Side-chain substitutions in a minibinder against sporulation initiation phosphotransferase F

How can a small helical protein cover a greasy patch while also satisfying the polar groups around it? The site on sporulation initiation phosphotransferase F, from the Rhizobium/Agrobacterium group, poses this problem: two helices present mostly nonpolar side chains, bordered by charges and exposed backbone. All structures and binding effects described here are computed, and none is measured.

Target sequence: MHEAGLTVLVVEDEPIIRFTLTDVLEEAGYTVLEASNVLEAVAIIGKVHTISAVVTDIDMPGGLSGIDLVHMLDTCQQHISVIVTSGGHAPDTLHLPADARFFSKPYHFDDIFFALRAGFAAKAKSASRKRLSRSGG

Starting binder, 68 residues: MSKLEEMLDSPNGPFMERVFLLAIQQNAEGRLNLKPYVKAFGDVTEEDLIEAIRRVARKHGVPFEPRN

Structure prediction before any mutation:
Amino acid sequence: MHEAGLTVLVVEDEPIIRFTLTDVLEEAGYTVLEASNVLEAVAIIGKVHTISAVVTDIDMPGGLSGIDLVHMLDTCQQHISVIVTSGGHAPDTLHLPADARFFSKPYHFDDIFFALRAGFAAKAKSASRKRLSRSGG
Amino acid sequence: MSKLEEMLDSPNGPFMERVFLLAIQQNAEGRLNLKPYVKAFGDVTEEDLIEAIRRVARKHGVPFEPRN
């Protein structure tokens, strides 16, 4: 399948995991940006307007949490598809946004690919024109 | 006009406002450390960061006093 070279931001503090995921995504045709913590990710998102998806680990230490990042994206960057990964088994109490997709580590790269494709399709569907609410009045 | 103010004026502005609102909350709790922000953004000073946060605080009607 030919991808459009969409840009994916990978946020992961473990260098081997980050490099491996980046390599696999680039091999699949994506343009990949990398961050090793949430503040680096925030800086990249602030500078780069072409990001279509974020794949982020939420178990990263730091001043801002990965959960903070996910909610900020859901609130303010709704065109960005968000995939969340965690090495801890995340309970339903994480309160992830409804359209965020979650995978426990270890995950299969095929799951990430399908999630990216599904997220891009959903965002393309939402991008179809604004729609006036149909009133029963 | 700093790089942060340009980000605030860009299409990514609402996202950056959210980031700075979290920084304001951390400051109110006595936990804000600006050095990691400066390192992550790269081209900004601590003074640029304080100025950008102060503008967000004013816009949203919340207090921000970086303490002496």
């Amino acid at each position: 399948m030919h991808e459009a070279g969409l840009t994916v931001l990978v946020v992961e503090d473990e260098p081997i995991i980050r490099f491996t995921l980046t390599d696999v995504l680039e091999e699949a045709g994506y343009t990949v940006l990398e961050a090793s913590n949430v503040l680096e990710a925030v800086a990249i998102i602030g500078k780069v307007h072409t990001i279509s998806a974020v794949v982020t680990d939420i178990d990263m230490p730091g001043g801002l949490s990965g959960i903070d990042l996910v909610h900020m994206l859901d609130t303010c960057q709704q065109h960005i598809s968000v995939i969340v990964t965690s090495g801890g088994h995340a309970p339903d109490t994480l309160h992830l946004p409804a359209d965020a997709r979650f995978f426990s580590k270890p995950y299969h790269f095929d799951d990430i690919f399908f999630a990216l494709r599904a997220g891009f399709a959903a965002k393309a569907k939402s991008a179809s024109r604004k729609r006036l609410s149909r009133s029963g009045g | 006009m700093s790089k942060l103010e340009e980000m605030l004026d860009s299409p990514n502005g609402p996202f950056m406002e959210r980031v700075f609102l979290l920084a304001i909350q951390q400051n109110a709790e006595g936990r804000l450390n600006l050095k990691p922000y400066v390192k992550a953004f790269g081209d900004v000073t601590e003074e640029d960061l304080i100025e950008a946060i102060r503008r967000v605080a004013r816009k949203h009607g919340v207090p921000f006093e970086p303490r002496n």

The binder's second helix lays Phe15, Met16, Val19 and Leu22 across the target's Val42, Ile45, Gly46, Leu64 and Met72, with Asn12 and Gln26 making hydrogen bonds at either end. Its first and third helices flank this stripe. Each mutant is made from, and compared with, the current lead, initially the starting design. Substitutions always refer to the binder.

Mutant 1. Val19→Ile + Pro36→Tyr is strongly disfavored by the calculation. Ile19 meets the target's Val42 and Met72 just as valine does, while Tyr36 turns a glancing contact with target Leu39 into a fuller one. Binder Asn12 stops resting against target His49, but these modest changes do not explain so large a penalty.

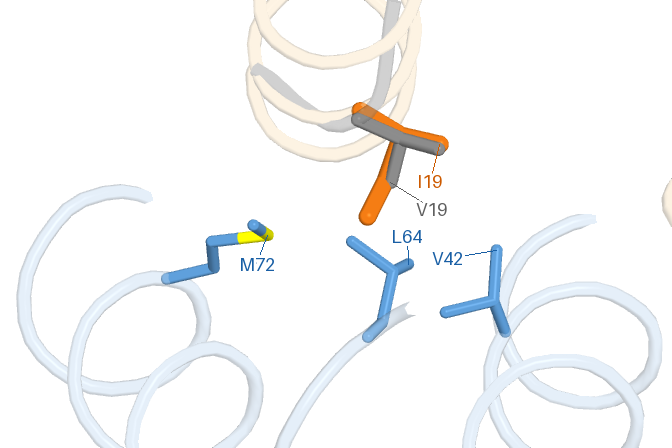
Val19→Ile beside target Val42, Leu64 and Met72, with the old side chain gray, the new one orange and target residues blue. Only one of the repeated predictions is pictured each time, with dashes for its possible hydrogen bonds; the text goes by what most predictions agree on, which may be fewer bonds.

Mutant 2. Val19→Ile + Phe41→Trp is predicted to bind far more weakly. In the lead, Phe41 lies against target Ala43, and its backbone hydrogen-bonds to target Lys47. The mutant has no reliable binding position. Both substitutions add bulk, so crowding is plausible, though neither is tested alone.

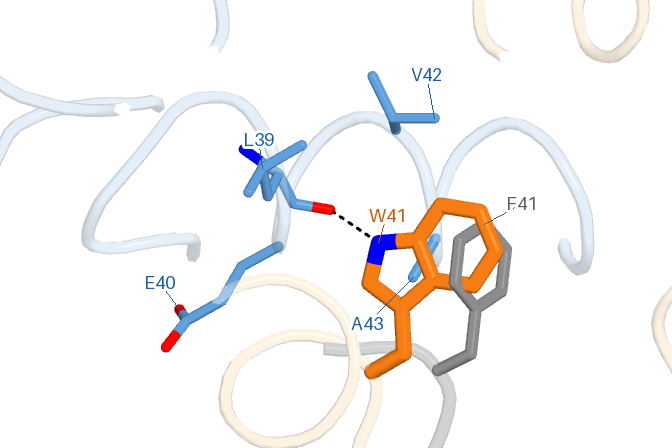
Phe41→Trp with target Leu39, Glu40, Val42 and Ala43.

Mutant 3. Asn12→Asp + Val19→Ala is predicted to destabilize the complex greatly. Asn12 hydrogen-bonds to the target's His49, Gln77 and the backbone of Ile45 and Gly46; aspartate keeps only the His49 bond, probably because a carboxylate cannot donate to backbone carbonyls. Ala19 still reaches target Val42 and Met72, with less surface to offer, and binder Met7 and Met16 lose target Gly46.

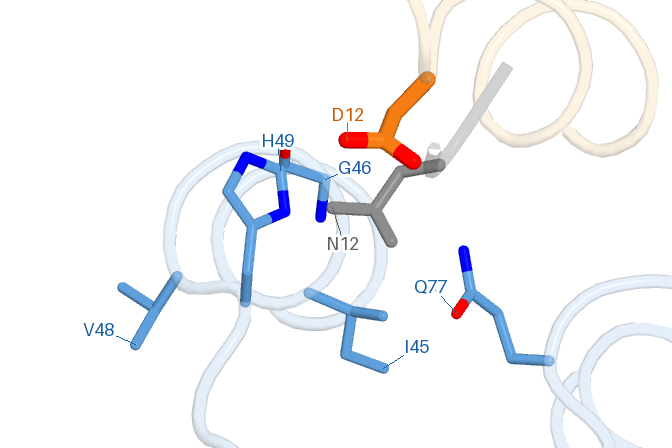
Asn12→Asp among target Ile45, Gly46, His49 and Gln77.

Mutant 4. The calculation favors Leu22→Lys + Leu34→Arg, which becomes the current lead. Leu22 sets a hydrocarbon against the target's acidic Asp68. Lysine forms a salt bridge there, while its aliphatic stem preserves contact with target Leu64 and Met72. Position 34 has no lasting target contact before or after, making Lys22 the likelier contributor, though this is an inference. The gain comes even as binder Arg18 and Val19 lose Met72.

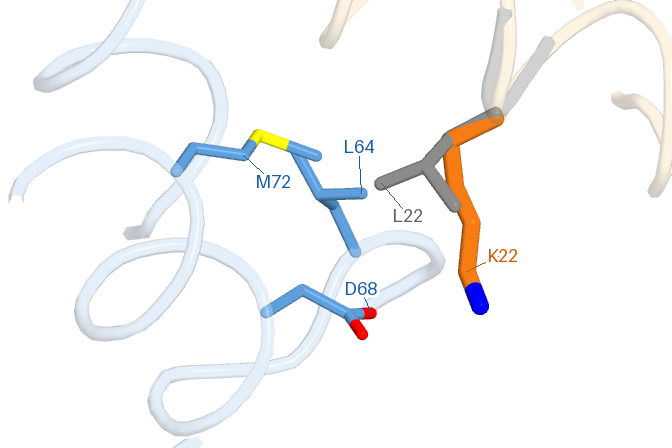
Leu22→Lys with target Leu64, Asp68 and Met72.

Mutant 5. Phe15→Tyr + Val19→Met is predicted to bind much more weakly. In the lead, Phe15 nestles among the target's Val42, Ile45, Leu69, Met72, Leu73, Cys76 and Gln77. The mutant docks elsewhere, with Tyr15 by target Val24, Phe109 and Asp110, and Met19 by target Phe19, Thr20 and Asp23. The move suggests that the original site accommodates this larger pair poorly.

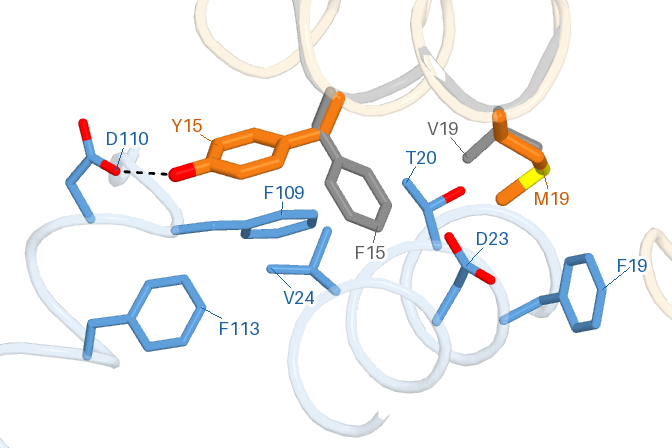
Phe15→Tyr + Val19→Met near target Phe19, Asp23, Phe109 and Asp110, with the old binder laid onto the new pose.

Mutant 6. For Met16→Arg + Val19→Pro, the calculation is heavily unfavorable. Both original residues cover target Val42, with Met16 also covering Gly46, and the mutant finds no dependable placement. Arginine brings charge to a nonpolar surface and proline removes a backbone hydrogen bond within the helix; either could be responsible.

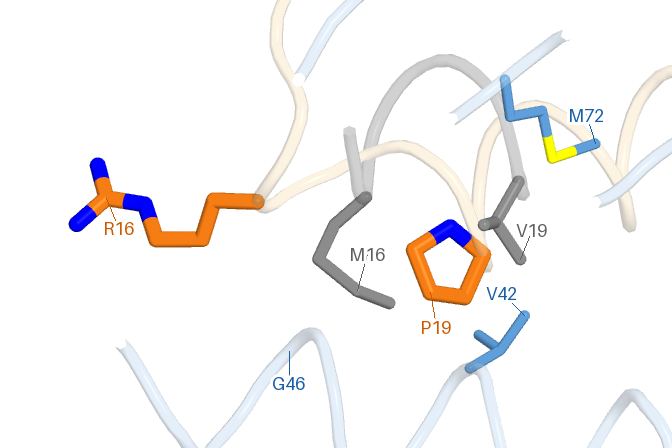
Met16→Arg + Val19→Pro by target Val42, Gly46 and Met72, with the mutant laid onto the earlier design's pose.

Mutant 7. Phe15→Tyr + Lys22→Met is predicted to destabilize the complex severely. Tyrosine gains a hydrogen bond to the backbone of target Val42 but gives up the target's Leu69, Met72 and Leu73, and binder Met16 loses its target contacts. Met22 touches the same neighbors as lysine without pairing with target Asp68. The new hydrogen bond apparently cannot repay these combined losses.

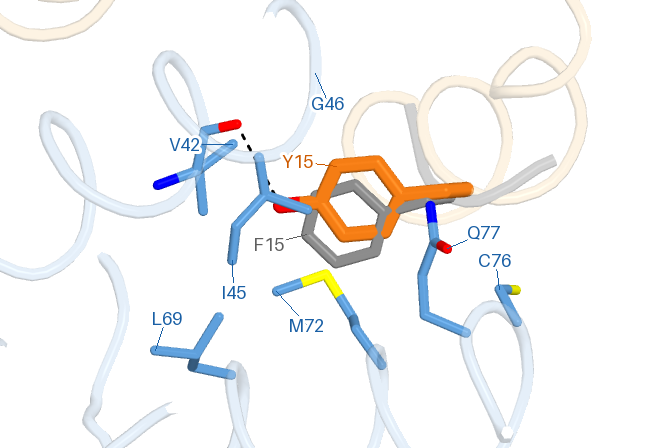
Phe15→Tyr among target Val42, Ile45, Leu69, Met72 and Cys76.

Mutant 8. The calculation strongly disfavors Asn12→His + Ala40→Phe. The binder shifts, and His12 ends up against target Met72, without asparagine's hydrogen bonds to target Ile45, His49 and Gln77. Position 40 leaves the target's Leu39 and Glu40 for Val42, Ile45 and Met72, suggesting that the new ring competes for the patch Phe15 occupies.

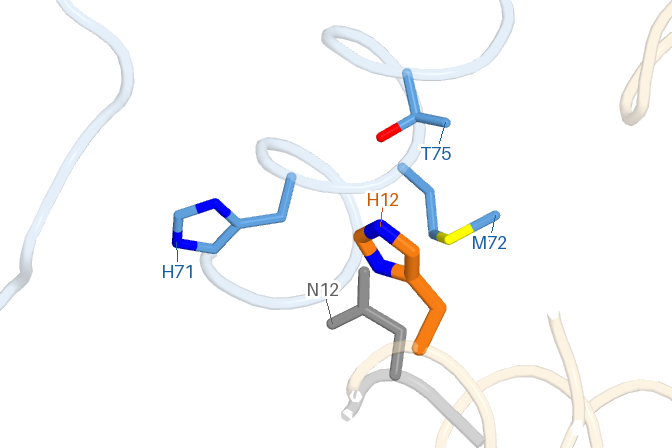
Asn12→His near target His71, Met72 and Thr75, with the old binder laid onto the new pose.

Mutant 9. Lys3→Arg + Met7→Leu leaves predicted binding essentially unchanged, and the lead stays. Position 3 remains positive and makes no persistent target contact. Leu7 keeps methionine's contact with target Lys47 but not Gly46, so this edge of the site seems to tolerate another medium-sized nonpolar residue.

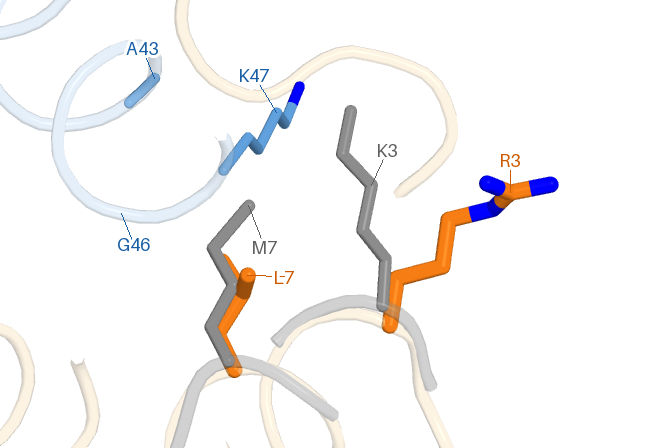
Met7→Leu + Lys3→Arg with target Ala43, Gly46 and Lys47.

Mutant 10. Much weaker binding is predicted for Phe15→Leu + Ala40→Ile. Leucine retains the target's Val42, Ile45 and Cys76 but no longer reaches Leu69, Met72, Leu73 or Gln77, and binder Met16 again disengages. Ile40 meets target Leu39 and Glu40 as alanine does. An underfilled pocket at position 15 is the more evident explanation.

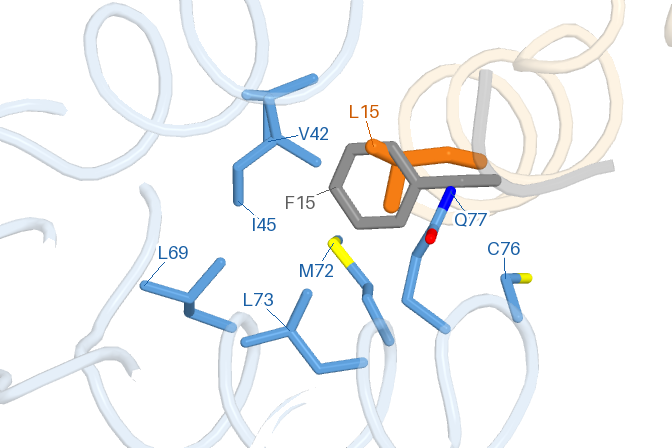
Phe15→Leu among target Val42, Ile45, Leu69, Met72, Leu73 and Cys76.

Mutant 11. Phe15→Trp + Val19→Leu is disfavored by a wide margin in the calculation. Tryptophan keeps all of phenylalanine's partners and adds a hydrogen bond to the backbone of target Val42, which Leu19 touches as valine does. Yet binder Met16 loses target Val42 and Gly46. The extra bulk may prop the helix away from the surface, so a well-connected residue need not mean a better interface.

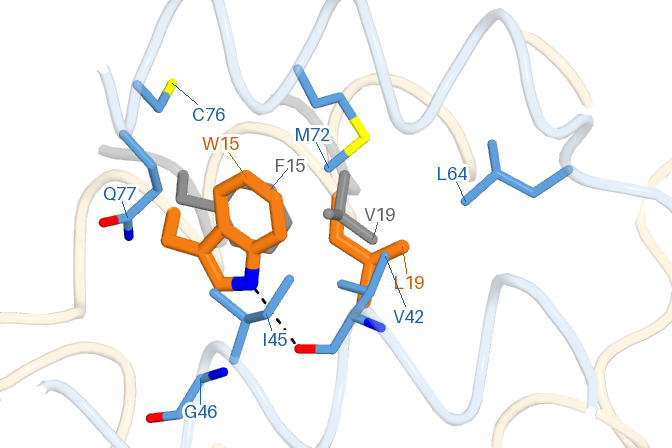
Phe15→Trp + Val19→Leu with target Val42, Ile45, Gly46, Met72 and Cys76.

Mutant 12. Asn12→Ser + Gln26→Leu is predicted to bind more tightly and becomes the current lead, retaining Lys22 and Arg34. Serine gives up the hydrogen bond to target Gln77 but keeps those to His49 and the Ile45 backbone, and sits against Gly46; binder Pro11 now meets target His49. Leu26 trades a hydrogen bond to the backbone of target Gly63 for nonpolar contact with it. A closer fit at either end of the helix could account for the gain.

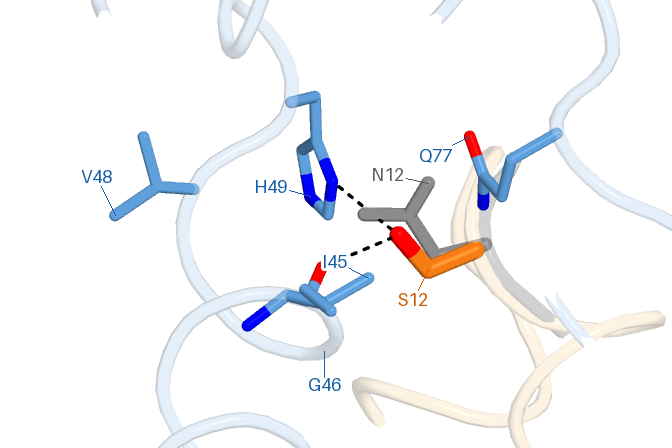
Asn12→Ser among target Ile45, Gly46, His49 and Gln77.

Mutant 13. The calculation is about neutral toward Arg18→Gln + Glu51→Arg, so neither substitution is carried forward. Glutamine lies against target Met72 and Cys76 just as arginine does, suggesting that the side chain's stem matters more here than its charge. Position 51, on the fourth helix, has no sustained target contact in either form.

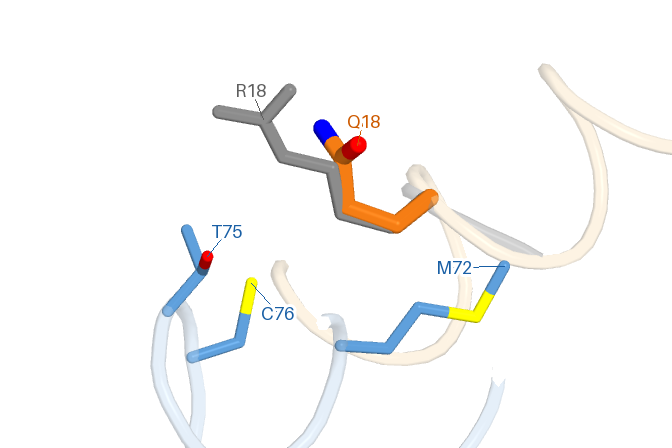
Arg18→Gln with target Met72, Thr75 and Cys76.

Mutant 14. Met7→Lys + Phe15→Val is predicted to destabilize the complex sharply. No trustworthy bound arrangement emerges. Valine is probably too short to fill the phenylalanine pocket, and lysine puts a positive charge where methionine rests against target Lys47.

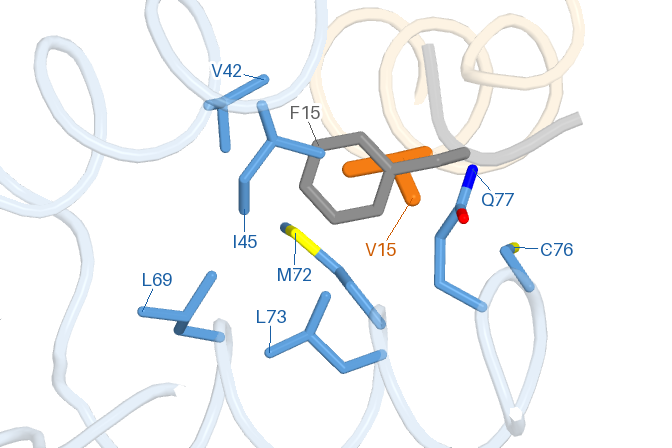
Phe15→Val among target Val42, Ile45, Leu69, Met72 and Leu73.

Mutant 15. Met7→Phe + Arg31→Tyr is predicted to bind more weakly. Phe7 touches target Gly46 and Lys47 as methionine does, while the loop residue Tyr31 loses arginine's marginal contact with target Gly63. These contacts offer no clear reason for the decline.

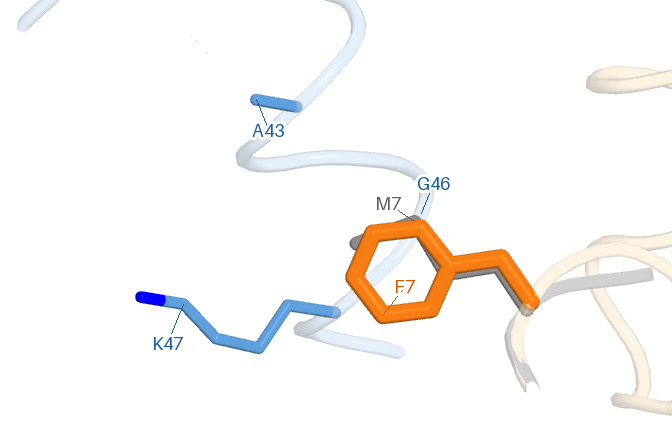
Met7→Phe with target Ala43, Gly46 and Lys47.

Mutant 16. The calculation strongly disfavors Phe15→Ser + Lys22→Asn. Short polar residues replace both the ring in the pocket and the long chain over target Leu64 and Met72, and the binder has no well-defined placement. Too little nonpolar surface probably remains to hold it.

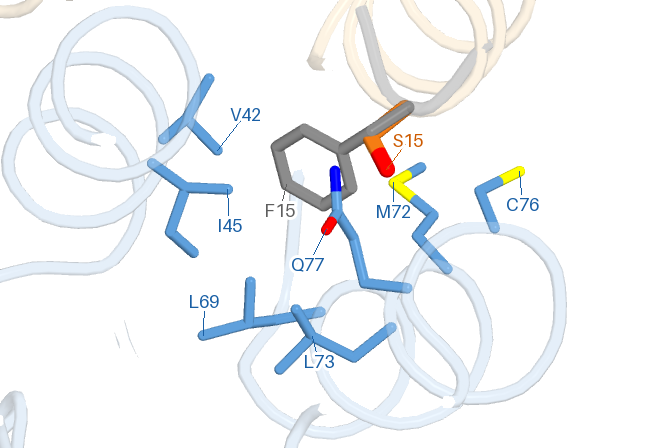
Phe15→Ser among target Val42, Ile45, Leu69, Met72 and Leu73, with the mutant laid onto the earlier design's pose.

The best design overall is mutant 12, carrying Asn12→Ser + Leu22→Lys + Gln26→Leu + Leu34→Arg. Its interface is modelled with confidence, and it is predicted to bind far more tightly than the starting design.

Final binder: MSKLEEMLDSPSGPFMERVFLKAIQLNAEGRLNRKPYVKAFGDVTEEDLIEAIRRVARKHGVPFEPRN

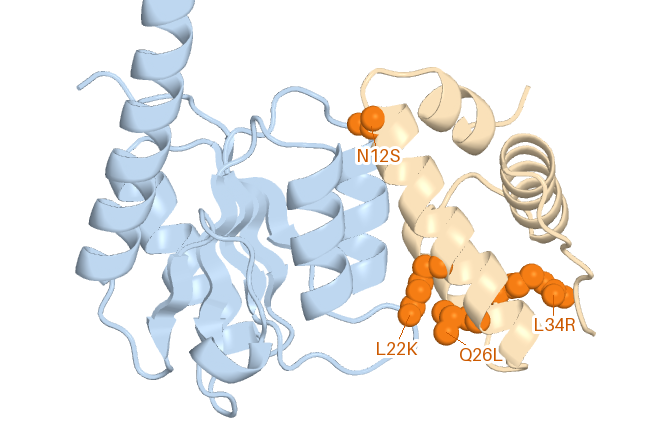
The whole final complex, with the target pale blue, the binder pale orange and side chains that differ from the start as orange spheres.

What does this target want from a binder? The predictions favor a conserved nonpolar center: Phe15 in the pocket lined by target Val42, Ile45, Leu69, Met72 and Leu73, with Met16 and Val19 over Val42. Every mutant altering one of these three is strongly disfavored, whether the replacement is larger or smaller, although each also carries a second substitution.

The predicted gains come at the rim, in pairs. They favor a small hydrogen-bond donor at position 12, leucine at 26 against target Gly63, and lysine at 22 over target Leu64 and Met72. Lysine's salt bridge to target Asp68 is absent from the final model, so it should not be counted on. Position 7 appears to suit methionine or leucine and position 18 arginine or glutamine, while the binder's Tyr37, Ala40 and Phe41 cover the flank around target Leu39 and Ala43.

The calculations argue against resizing the central residues, putting proline in the binding helix, using aspartate or histidine at 12, or enlarging 40 and 41. Above all, they discourage buying an extra hydrogen bond at the expense of the nonpolar fit.